Interviewer: A tryptophan sits on a strand of this site, just before an acidic loop. The target is pyrimidine (deoxy)nucleoside triphosphate pyrophosphohydrolase from Halolamina: MSRQFAVTQKAVLFGPERRLLLLENEAGVWELPGGQLHTGEQPVPGLQRAIRETTGLDASVDGPILNSAWEIDEGGAFAAVYRARSPTEQATLAGDHVRAVWLAPDEALERDLNSTQKRAIELAGDS

The starting binder is a nanobody: EVQLLESGGGEVQPGGSLRLSCAASGFTSSNYITSWYRQAPGKQREWVSVIFSDGSTFYAESVKGRFTISRDNAKNTLYLQMSSLRAEDTAVYYCAKLDLGSLEEAIQYWGQGTLVTVKP

How should we read the comparisons?

Designer: Structures and binding effects here are a model's predictions, not experimental observations. Each step mutates the parent sequence, the best binder so far. Numbering runs sequentially along each chain, without an antibody scheme.

Interviewer: What does V50L/L100F do, across CDR2 and CDR3?

Designer: It is predicted to diminish binding sharply. Binder V50 rests against target E74, and binder L100 against target T8, W70 and A77. Larger side chains may crowd these spots, but the model cannot place the mutant reliably, and neither mutation can be singled out.

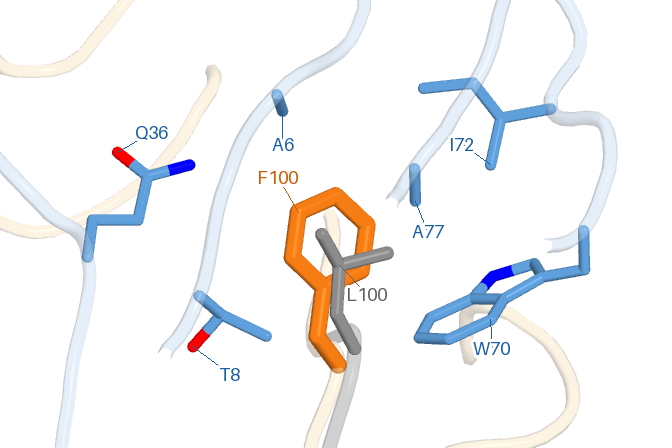
L100F is shown near target T8, W70 and A77, with the old side chain gray, the new one orange and target residues blue. The close-ups each come from a single predicted structure, whose polar contacts are dashed; only those that persist from model to model count as bonds in the text.

Interviewer: And N31S/Y32K, in CDR1?

Designer: A predicted loss. Both original residues only graze target Q36 and D96, as does the serine. The lysine forms a salt bridge with target D96, and binder S53 gains a hydrogen bond to target Q36, so the contacts leave the loss unexplained.

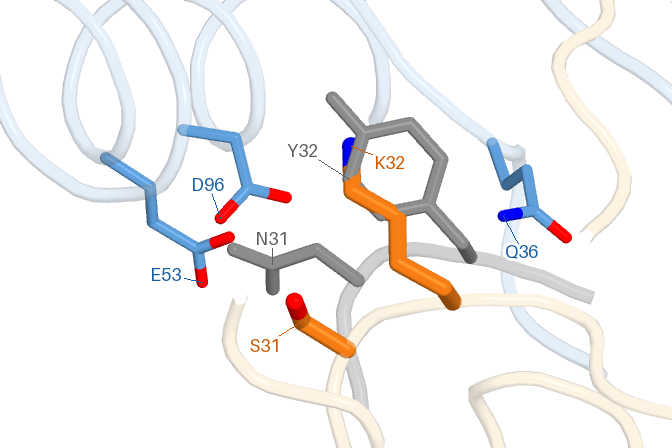
N31S/Y32K is shown with target Q36, E53 and D96.

Interviewer: What about E104T/E105R, in CDR3?

Designer: The pair is predicted to boost binding and enters the parent sequence. Position 104 trades hydrogen bonds to target N114 and T116 for packing on T116, while 105 still only brushes target W70. Shedding negative charge may suit this acidic site, though the mutations' separate shares are unknown.

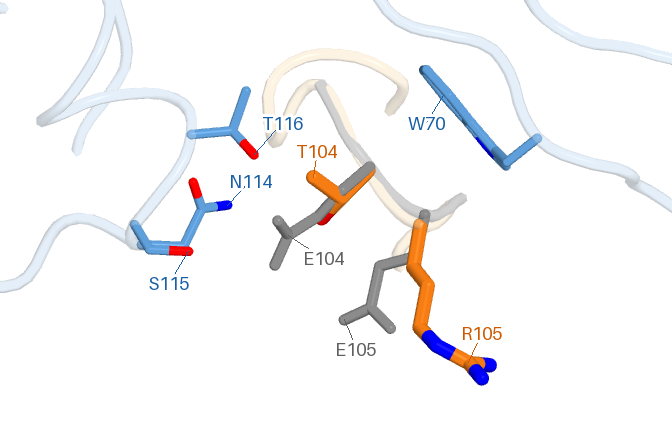
E104T/E105R is shown with target W70, N114, S115 and T116.

Interviewer: Then T104W?

Designer: That is far less likely to bind, by the model. Threonine's packing against target T116 gives way to glancing contacts there and nearby. The large ring probably cannot settle into that space.

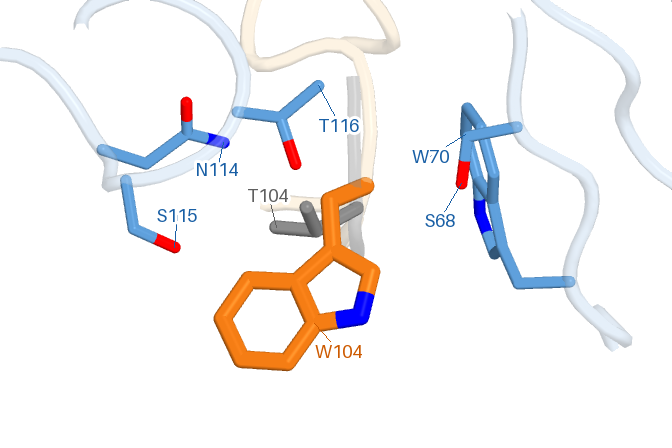
T104W is shown with target S68, W70, N114 and T116.

Interviewer: How does L98Q fare, earlier in CDR3?

Designer: It brings a large predicted loss. Leucine only skims target I72 and E74, whereas glutamine packs against the first and hydrogen-bonds to the second. However, binder Y32 loses its hold on target D96, and binder S53 its bond to target H38, so the cost may arise elsewhere.

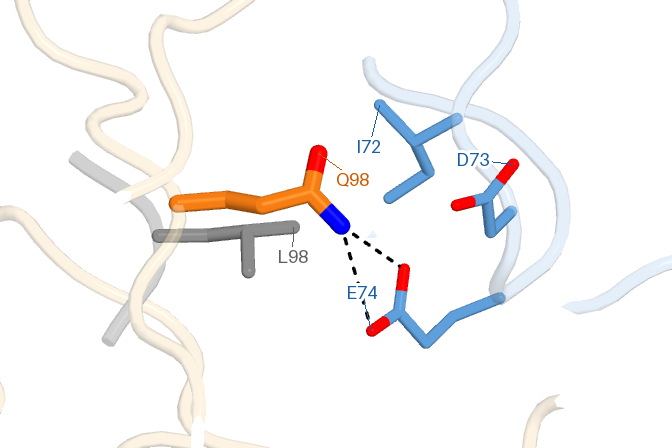
L98Q is shown with target I72, D73 and E74.

Interviewer: And S35T, in CDR1?

Designer: Predicted binding falls steeply. Both side chains hydrogen-bond to target E74, and threonine adds packing. The contacts don't explain this, although the extra methyl may be hard to accommodate.

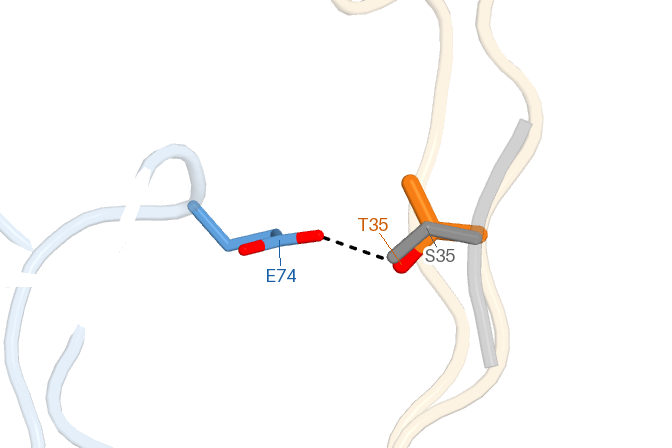
S35T is shown with target E74.

Interviewer: What happens with Y32M/I107P?

Designer: The result is a large predicted loss. In this parent sequence, binder Y32 leans on and hydrogen-bonds to target D96, and methionine does neither. In CDR3, proline gives up isoleucine's contact with target V29 and may distort the loop. Either mutation could be responsible.

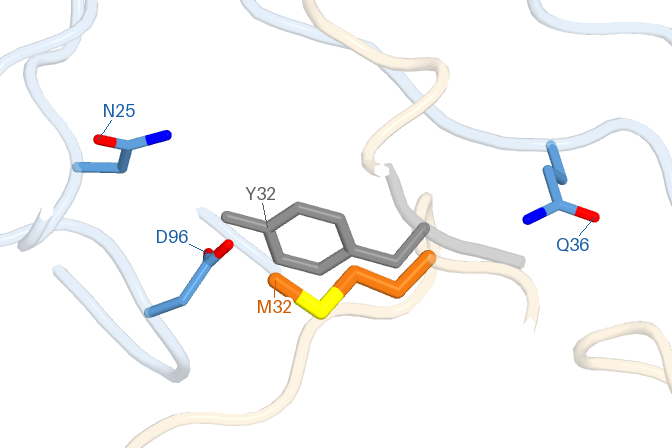
Y32M is shown with target N25, Q36 and D96.

Interviewer: And I33L, in CDR1?

Designer: A predicted gain, so it is carried forward. The side chain's packing shifts from target E74 to A6. Leucine has the same size but branches differently, which may let it reach a more suitable, nonpolar partner.

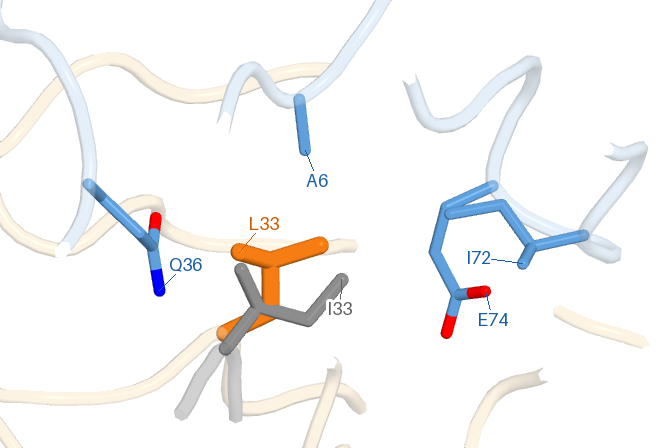
I33L is shown with target A6, Q36, I72 and E74.

Interviewer: What about L98F/T104E?

Designer: By the model, it is much less likely to bind. Packing at 98 moves from target E74 to D73, and glutamate hydrogen-bonds to target N114, S115 and T116. Yet binder L100 leaves target W70, and binder L103 loses its backbone bond to target S68, suggesting a displaced CDR3.

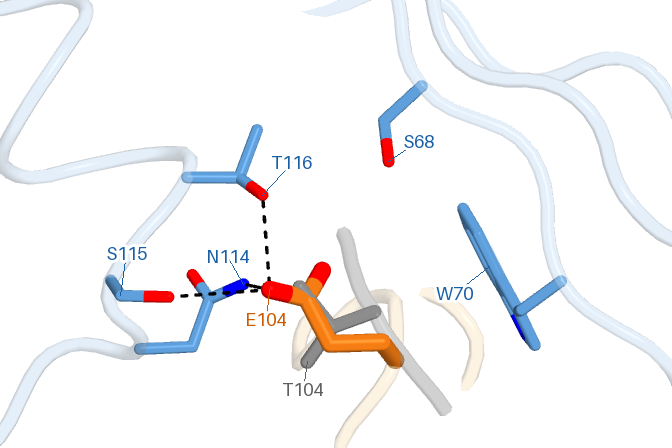
T104E is shown with target W70, N114, S115 and T116.

Interviewer: How about L33F/D54Q?

Designer: Together they are predicted to diminish binding greatly. Phenylalanine reaches target Q36 as well as A6, but binder F52 loses its contacts with target F5 and A6. In CDR2, glutamine touches target T39 but forfeits aspartate's hydrogen bonds there and its packing against target H38. Both disruptions may matter.

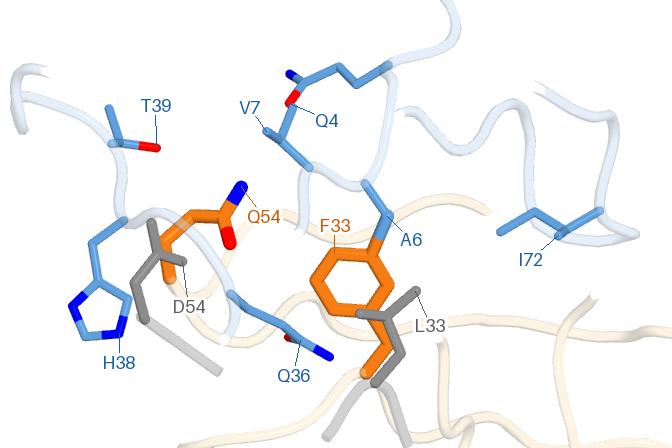
L33F/D54Q is shown with target A6, Q36, H38 and T39.

Interviewer: What does Y32T do?

Designer: It gives a predicted loss. Threonine's backbone bonds to target Q36, but tyrosine's packing and hydrogen bond with target D96 vanish. A new salt bridge from binder K97 to that aspartate apparently cannot compensate.

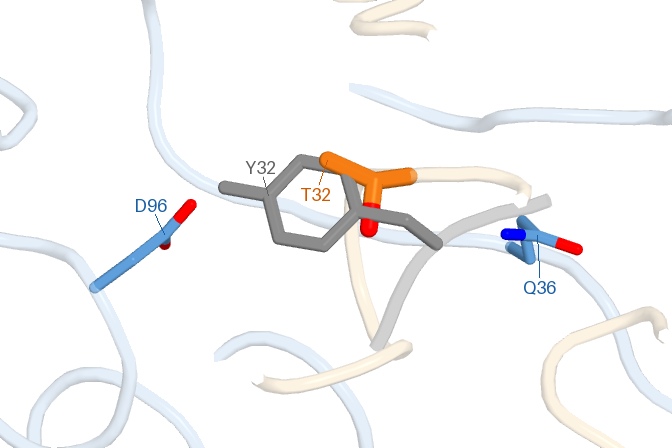
Y32T is shown with target Q36 and D96.

Interviewer: And Y32S?

Designer: This is also predicted to diminish binding. Serine makes the same trade, giving up target D96 while bonding to Q36 through its backbone. A hydroxyl seems insufficient without the ring's reach and surface.

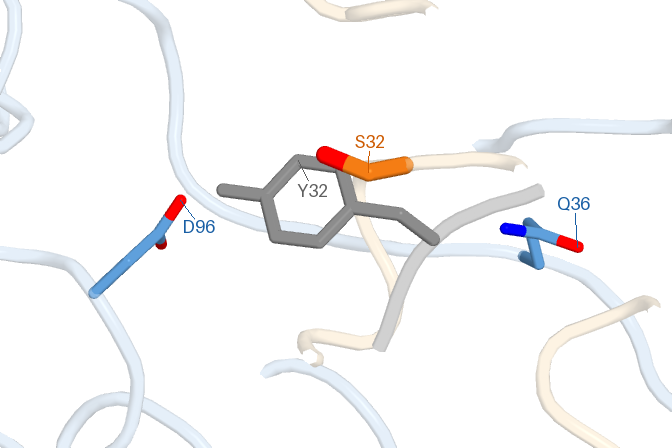
Y32S is shown with target Q36 and D96.

Interviewer: What about Q108R, in CDR3?

Designer: It is more likely to bind, by the model, and becomes the parent sequence. Glutamine hardly reaches target D73, while arginine forms salt bridges with both D73 and E74. Its length and positive charge plausibly complement that acidic loop.

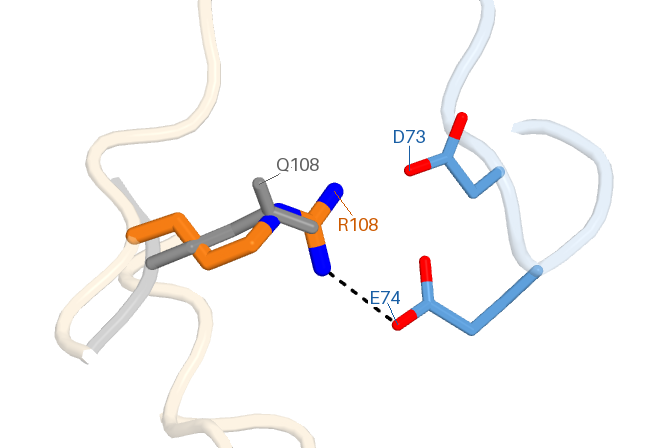
Q108R is shown with target D73 and E74.

Interviewer: How does S35E fare?

Designer: The predicted loss is large. Serine's hydrogen bond to target E74 is replaced by a negative charge pressed against it, and binder framework residue Y37 loses its bond there too. Repulsion probably contributes, and given the threonine result, so may size.

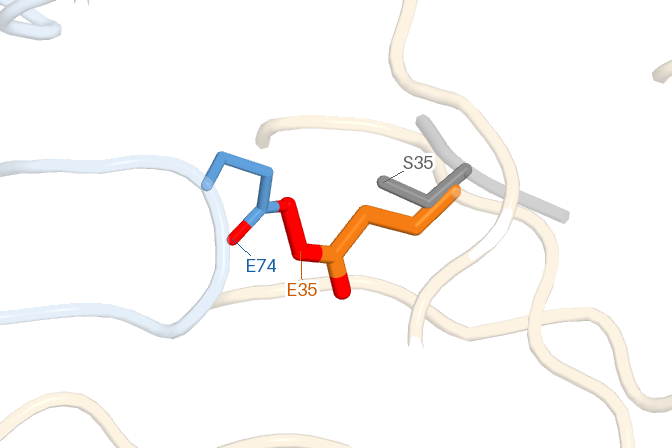
S35E is shown with target E74.

Interviewer: And L100D/T104E?

Designer: That pair is predicted to diminish binding severely. Aspartate hydrogen-bonds to target T8 but surrenders leucine's packing on T8 and W70. Glutamate adds bonds to target S68, N114 and T116, while binder L103 loses its own to S68. The new bonds may not repay the cost of partly burying two charges.

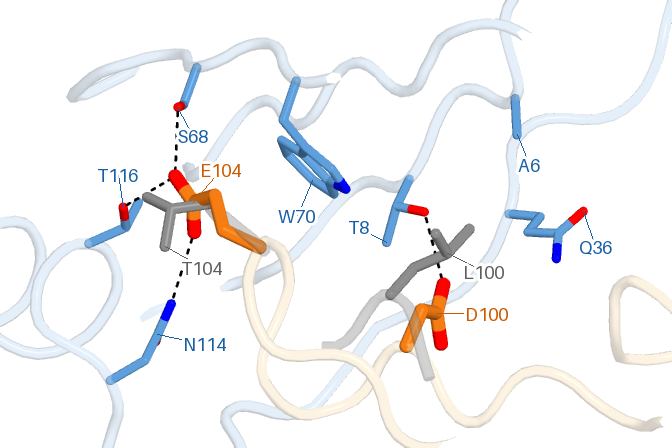
L100D/T104E is shown with target T8, S68, W70, N114 and T116.

Interviewer: What happens with L98Q/L103I?

Designer: Binding becomes far less likely, by the model. Position 98 stays against target I72. Isoleucine at 103 contacts target A79 instead of V81 and loses the backbone bond to target S68, while binder G101 loses its bond to target Q117. L98Q alone is costly in an earlier parent sequence, so isoleucine's share is uncertain.

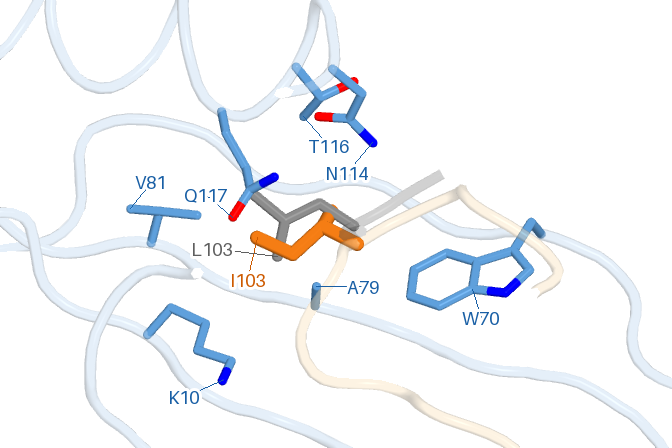
L103I is shown with target K10, A79, V81, T116 and Q117.

Interviewer: And Y32D?

Designer: A large predicted loss. The backbone bond to target Q36 survives, but tyrosine's contacts with target D96 give way to a like charge nearby. Repulsion could explain why it fares worse than serine or threonine.

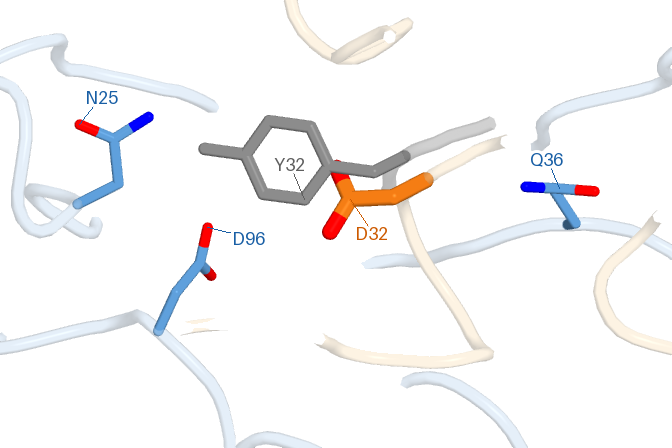
Y32D is shown with target N25, Q36 and D96.

Interviewer: Which design ranks highest overall?

Designer: The one carrying I33L/E104T/E105R/Q108R, a large predicted gain over the start, with a confidently modelled interface: EVQLLESGGGEVQPGGSLRLSCAASGFTSSNYLTSWYRQAPGKQREWVSVIFSDGSTFYAESVKGRFTISRDNAKNTLYLQMSSLRAEDTAVYYCAKLDLGSLTRAIRYWGQGTLVTVKP

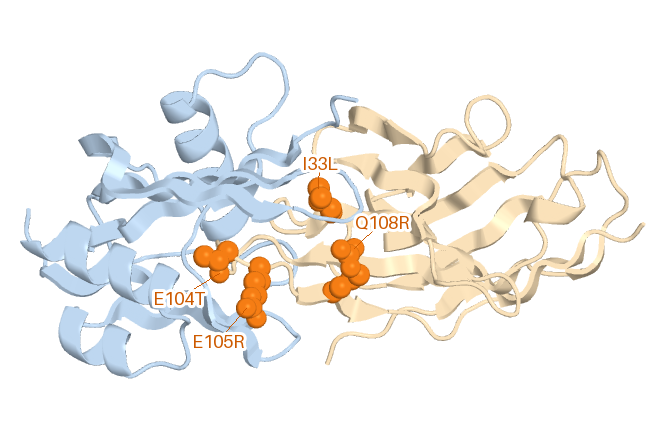
The whole complex is shown with the target pale blue, the binder pale orange and the I33L/E104T/E105R/Q108R side chains as orange spheres.

Interviewer: So what does this target want from a binder?

Designer: The predictions favor meeting target D73 and E74 with arginine at binder 108, a small serine at 35 and the framework tyrosine at 37. They prefer tyrosine at binder 32 for target D96, and leucine at 33 for target A6.

In CDR3, the favored design sets leucines at 98, 100 and 103 against target I72, W70 and V81 respectively, with a compact threonine at 104. In CDR2, binder F52 covers target Q4 to A6, and binder D54 hydrogen-bonds to target T39. Support for 54, 100 and 103 comes only from paired mutations, and 37 and 52 are never varied.

The predictions disfavor acids facing target E74 or D96, extra bulk at binder 35 or 104, and polar replacements for the CDR3 leucines, even when they add hydrogen bonds.